# Designing an antibody Fv against a Bacillus GntR family protein

The target was a bacterial regulatory protein of the GntR family, from Bacillus.

Target sequence: MTYFKAVIDDTHHITKPIDKLIYTILYAGISNDTNSLSPSVSEIAMKARCSERTVRRALRTLQTLNLIDIKPRFDDYGQSTNLYTLLPIPTHFINGVTNGNEDSKEDVA

Starting Fv, numbered sequentially along each chain: VH: QVQLVQSGAEVKKPGASVKVSCKASGYTSTYDLIHWVRQAPGQGLEWMGEIDLVDGLINYNEKFNTRVTMTRDTSTSTVYMELSSLRSEDTAVYYCVLEIDGSDDGPTYYWGQGTTVTVSS VL: DIQLTQSPSFLSASVGDRVTITCSASTSVDDLEWYQQKPGKAPKLLIYTGSNLPSGVPSRFSGSGSGTEFTLTISSLQPEDFATYYCHQSIFVPETFGQGTKLEIK

All structures and binding effects described here were inferred by computation, not observed in experiments.

## The acidic side chains of VH and VL

The first mutant combined D to N at VH position 55 with E to N at VH position 99. D55 had formed a salt bridge with target K16 while lying near the like-charged target D19, and E99 had bridged to target R53. The pair seemed to diminish predicted affinity sharply. No reliable pose emerged, perhaps because two charge pairs vanished together, and the starting design remained the parent.

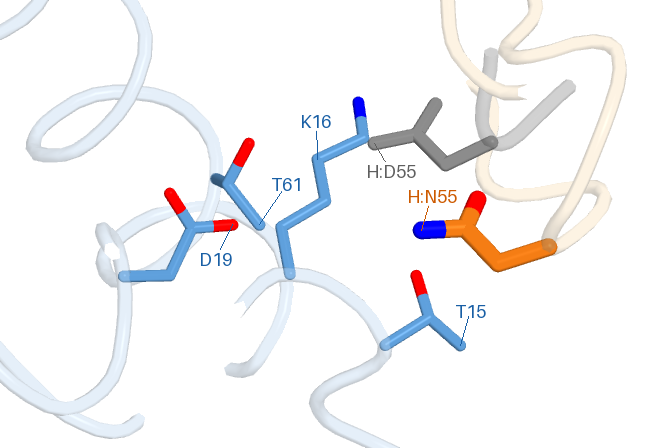
D to N at VH position 55 near target T15, K16, D19 and T61, with the old side chain gray, the new one orange and target residues blue. In every panel, a dashed line is a polar contact in that particular model; some don't hold up in repeat predictions, and the text doesn't count them.

E to L at VH position 99 removed the carboxylate facing target R53 and changed nothing else. All told, this variant was predicted to bind far more weakly. It could not be placed with confidence, which suggested that a hydrophobic side chain was a poor replacement for that salt bridge.

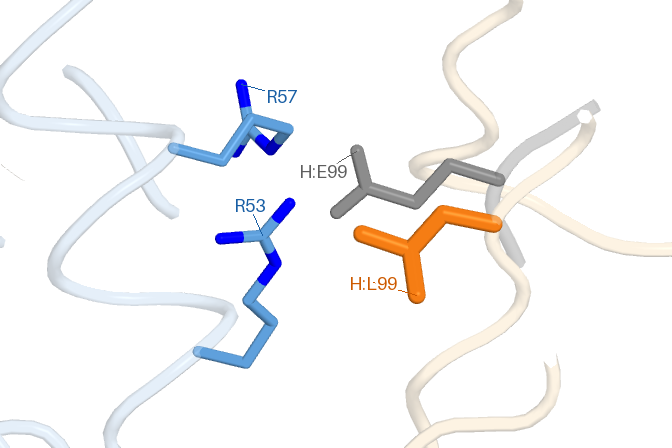
E to L at VH position 99, with target R53 and R57.

E to G at VL position 95 replaced a residue that both packed against target R60 and paired with its charge. Following this substitution, modelled binding was greatly reduced. The pose became uncertain, plausibly because glycine supplied neither charge nor contact surface.

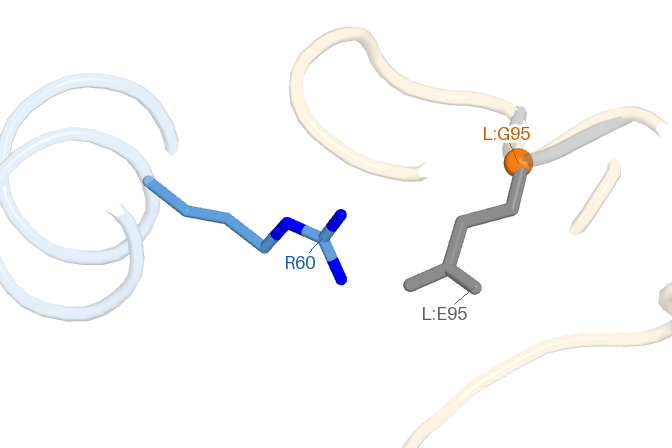
E to G at VL position 95 beside target R60, with the mutant laid onto the parent's pose.

D to L at VH position 55 came with E to D at VL position 95, altering the partners of target K16 and R60. Together they seemed to cut predicted affinity severely, leaving no dependable pose. Aspartate kept the charge but may have lacked the reach, although the leucine could also have been responsible.

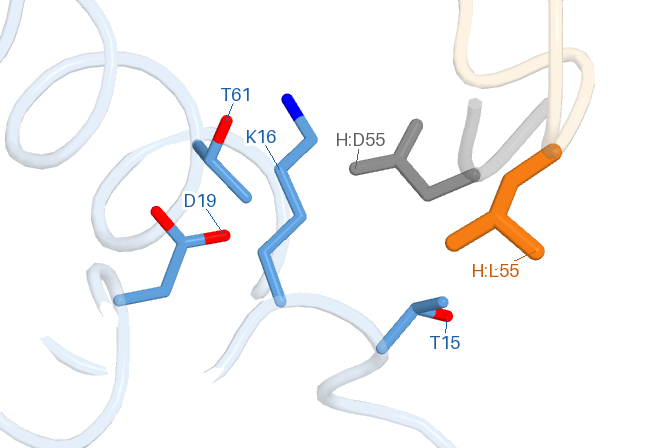
D to L at VH position 55 near target T15, K16, D19 and T61, with the mutant laid onto the parent's pose.

## The CDR-H3 loop

S to D at VH position 103 changed a residue that only grazed target S51. All told, the variant bound more strongly in the model and became the parent. D103 made no lasting target contact, but VL E95 gained a salt bridge to target R57. Extra negative charge may have suited this basic surface, though no contact of D103 explained the gain.

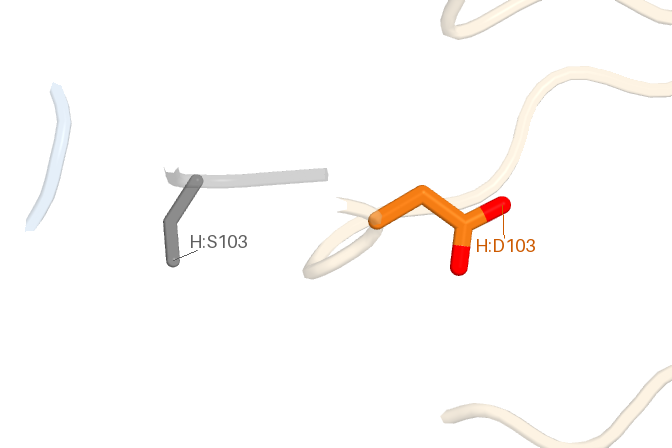
S to D at VH position 103, with the old binder laid onto the new pose and no target residue close enough to draw.

E to W at VH position 99 replaced a glutamate that now bridged both target R53 and R57. Following the substitution, predicted binding was reduced, and the parent stayed. Tryptophan packed on both arginines, while VL E95 lost its bridge to R57. Aromatic packing apparently made up only partly for the missing charge.

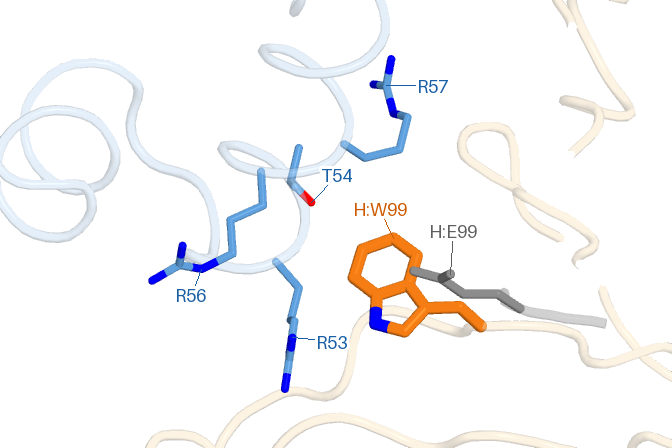
E to W at VH position 99, with target R53, T54, R56 and R57.

## The VL loops facing target R56 and R60

D to R at VL position 31 was paired with I to K at VL position 91. Both original residues had packed on target R56, and D31 had also formed a salt bridge with it. The pair seemed to diminish computed affinity drastically. No trustworthy pose was found, probably because two new positive charges faced an arginine-rich helix.

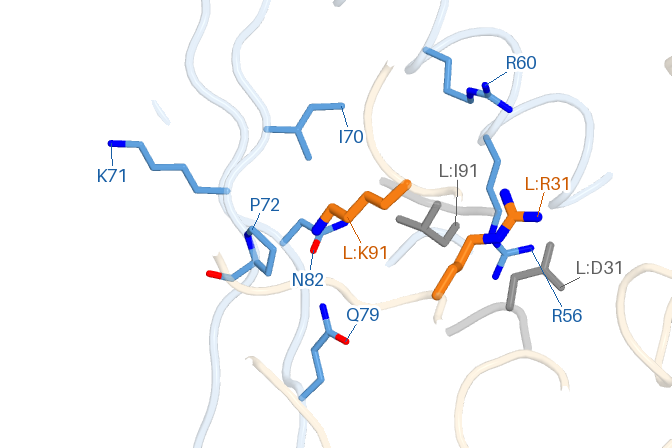
D to R at VL position 31 and I to K at VL position 91, with target residues including R56, R60 and I70.

S to F at VL position 90 enlarged a residue whose backbone hydrogen-bonded to target R60. All told, the variant was expected to bind more weakly. The ring kept that bond intact and packed on target R53, R56 and R57, but VH E50 and VL E95 stopped packing on R60. Its bulk may have disturbed more valuable neighbouring contacts.

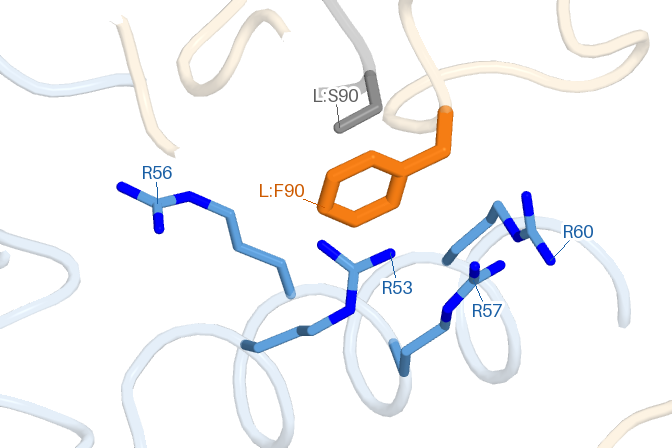
S to F at VL position 90, with target R53, R56, R57 and R60.

S to H at VL position 90 revisited that backbone contact, alongside L to V at VH position 57, where leucine had packed on target L65. Following these substitutions, modelled binding was reduced. H90 retained the backbone bond and added packing and a hydrogen bond to target R53, while V57 touched target T64 instead of L65. Either crowding at 90 or the shorter reach at 57 could have been the cost.

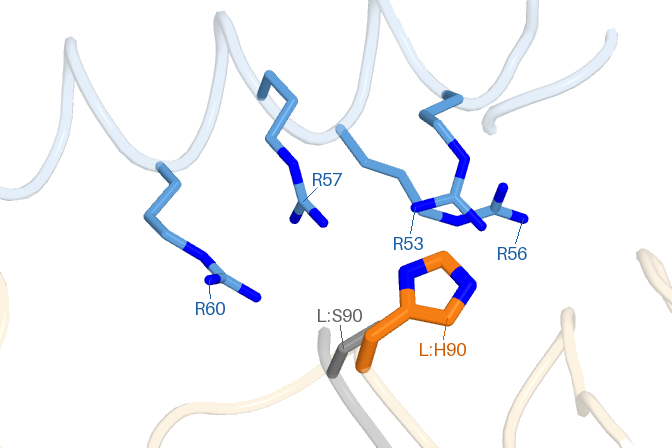
S to H at VL position 90, with target R53, R56, R57 and R60.

T to E at VL position 27 accompanied E to Q at VL position 95. T27 had rested on target P72, and E95 had bridged target R57 and R60. The combination seemed to lower predicted affinity steeply, and the pose was unresolved. Glutamine preserved length without charge, so the earlier results at 95 made it the likelier cause, though it was not isolated.

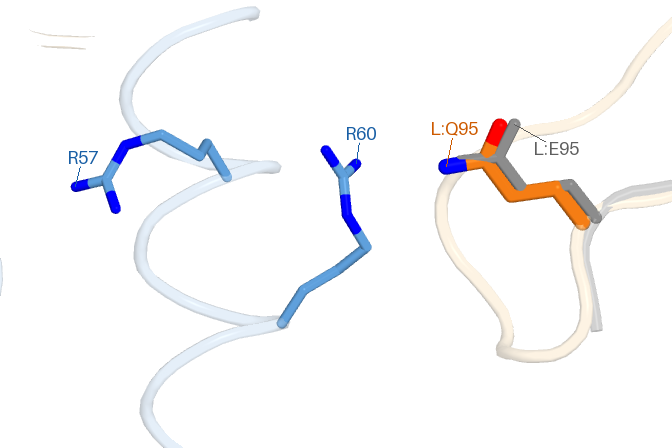
E to Q at VL position 95, with target R57 and R60.

D to Y at VH position 52 and S to T at VL position 90 altered a salt bridge to target K16 and the residue bonded through its backbone to target R60. All told, this variant bound far more weakly in the model and had no convincing pose. The lost charge or the added branching might each have contributed. The parent still differed from the start only by VH D103.

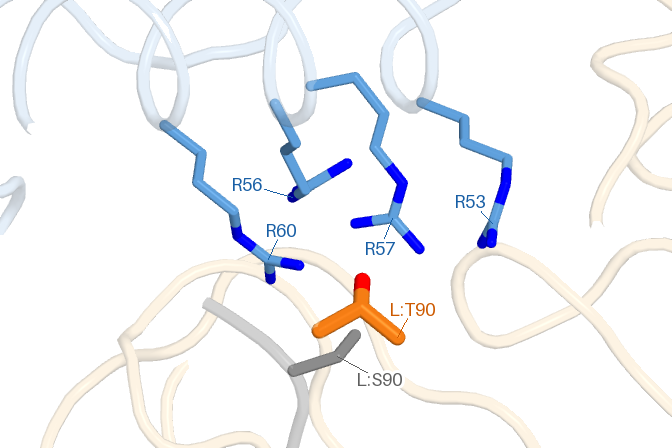
S to T at VL position 90, with target R53, R56, R57 and R60.

## The contacts near target K16, L59 and L65

L to Y at VH position 33 changed a residue packed against target R57. Following this substitution, predicted binding was enhanced, and the mutant became the parent. Y33 kept the packing and hydrogen-bonded to target K16, while VH H35 gained a hydrogen bond to R57. Engaging both basic residues apparently outweighed losing the VH D101 bond to target T54 and the VL E95 bridge to R57.

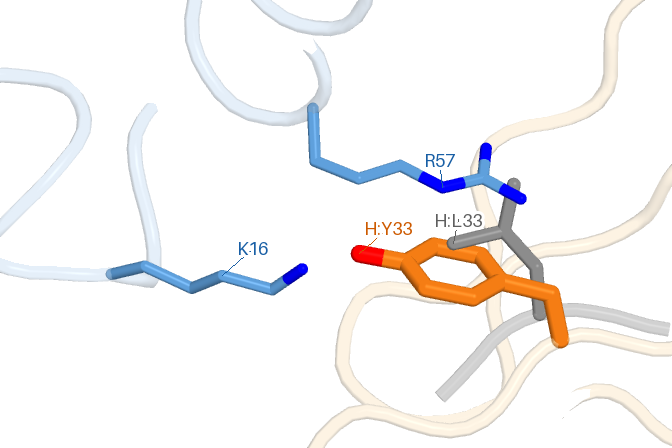
L to Y at VH position 33, with target K16 and R57.

Y to D at VH position 31 came with I to F at VL position 91. Y31 had made no persistent contact, and I91 had packed on target R56. The pair seemed to enhance computed affinity, and both were carried forward. VH D31 only brushed target K16, whereas F91 packed on target R56, L59, R60 and I70 and made a backbone hydrogen bond to R60. Filling that partly hydrophobic patch was a plausible benefit, but neither substitution was tested alone.

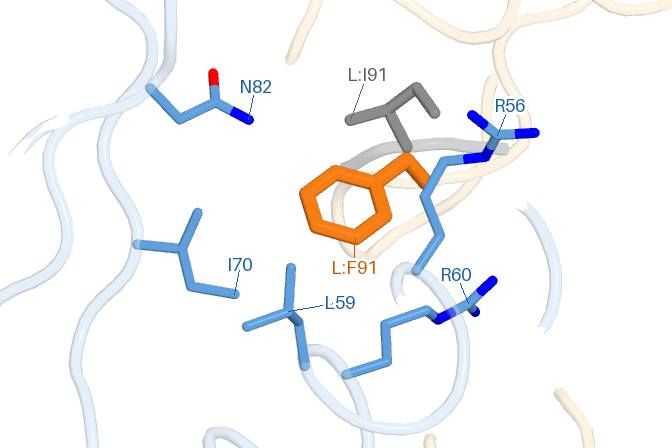
I to F at VL position 91, with target R56, L59, R60, I70 and N82.

L to Y at VH position 57 replaced the leucine lying against target T64 and L65. All told, the variant was predicted to bind much more weakly and was dropped. It lacked a credible pose, so one could only infer that the larger, polar-tipped ring fitted this site badly.

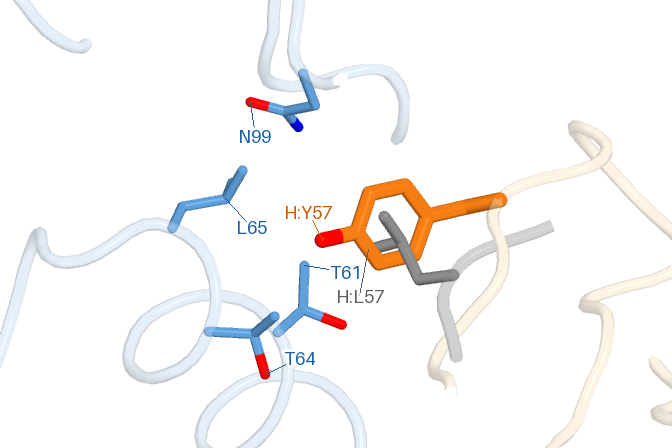
L to Y at VH position 57, with target residues including T61, T64 and L65.

## The VL rim and the arginine-rich helix

S to Y at VL position 28 was combined with D to Q at VL position 31. S28 had skimmed the target loop around P72, and D31 had bridged target R53 and R56. Following these substitutions, modelled binding was essentially unaltered, so the parent stayed. Y28 packed on target P72, F74 and Q79, while Q31 kept only its packing on R56. New loop contacts may have offset the lost salt bridges.

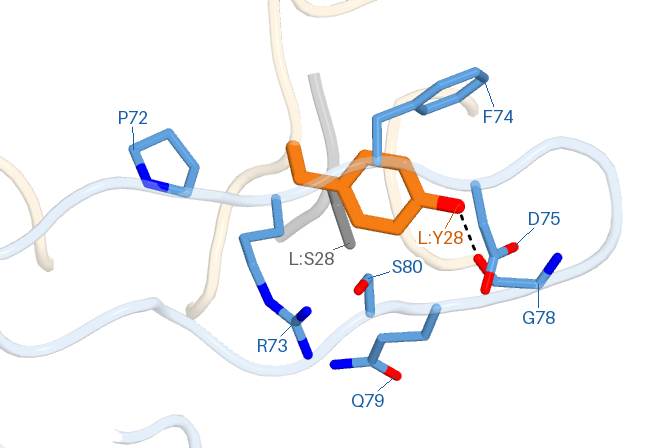
S to Y at VL position 28, with target residues including P72, F74 and Q79.

T to R at VL position 49 changed a residue in only faint contact with target R56. It seemed to leave predicted affinity about intact and was not kept. R49 lay close to the like-charged R56, but a flexible side chain at the rim could perhaps tolerate that repulsion.

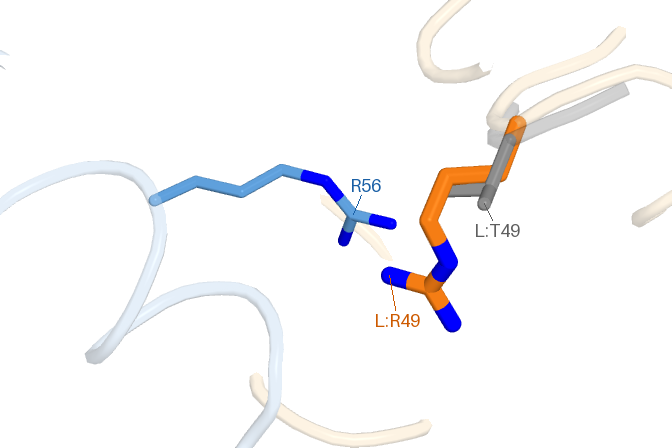
T to R at VL position 49, with target R56.

D to I at VH position 101 was paired with V to L at VL position 93. D101 had packed on target R53 without a salt bridge, and V93 had scarcely reached target R60. All told, the variant was predicted to bind more strongly and became the parent. I101 packed on target R53 and R57, and L93 on R60. Both may have covered the arginines' aliphatic stems better, although their contributions could not be separated.

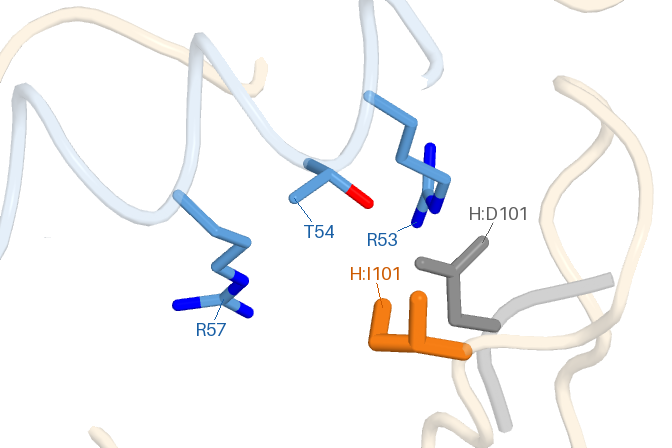
D to I at VH position 101 with target R53, T54 and R57, the old binder laid onto the new pose.

D to N at VH position 55 returned, now with S to N at VL position 90. D55 had packed on target T15 near D19, and S90 still held the backbone bond to target R60. Following these substitutions, computed binding was about the same, and the parent was retained. N55 made only glancing contacts, and N90 preserved the bond. D55 no longer bridged target K16 in this parent, so its charge had probably become dispensable.

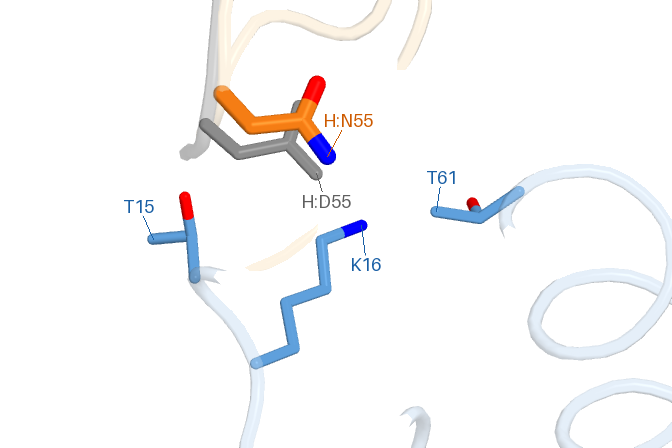
D to N at VH position 55, with target T15, K16 and T61.

## The whole interface

The best design carried VH D31, Y33, I101 and D103 with VL F91 and L93. Its predicted binding was far better than that of the start, and its interface was modelled with confidence.

Final Fv: VH: QVQLVQSGAEVKKPGASVKVSCKASGYTSTDDYIHWVRQAPGQGLEWMGEIDLVDGLINYNEKFNTRVTMTRDTSTSTVYMELSSLRSEDTAVYYCVLEIIGDDDGPTYYWGQGTTVTVSS VL: DIQLTQSPSFLSASVGDRVTITCSASTSVDDLEWYQQKPGKAPKLLIYTGSNLPSGVPSRFSGSGSGTEFTLTISSLQPEDFATYYCHQSFFLPETFGQGTKLEIK

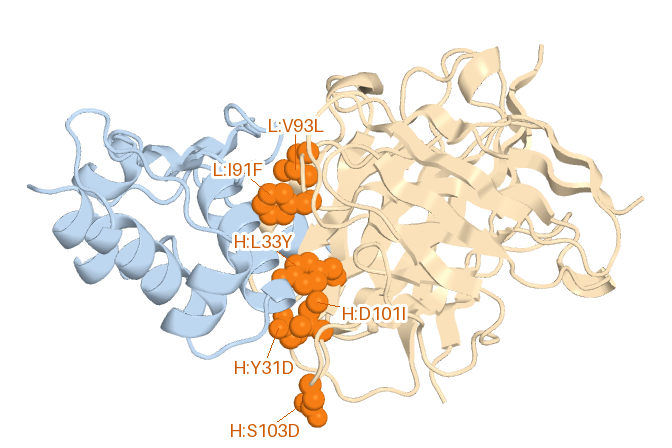
The final complex, with the target pale blue, the binder pale orange and side chains that differ from the start as orange spheres.

The predictions favored a binder that met target R53, R56, R57 and R60 with both negative charge and close packing. Glutamates at VH 99 and VL 95 had the clearest support, since every mutant replacing either fared worse. VH E50 and VL D30 supplied further salt bridges, while VH D31 and D52 paired with target K16.

Around these charges, the models favored tyrosine at VH 33 to link target K16 and R57, and leucine at VH 57 against target L65. Phenylalanine at VL 91 and aliphatic side chains at VH 101 and VL 93 also appeared suitable, though each arrived as part of a pair. The predictions argued against neutralizing the key glutamates, putting rings at VL 90 or tyrosine at VH 57, and placing positive charges together at VL 31 and 91.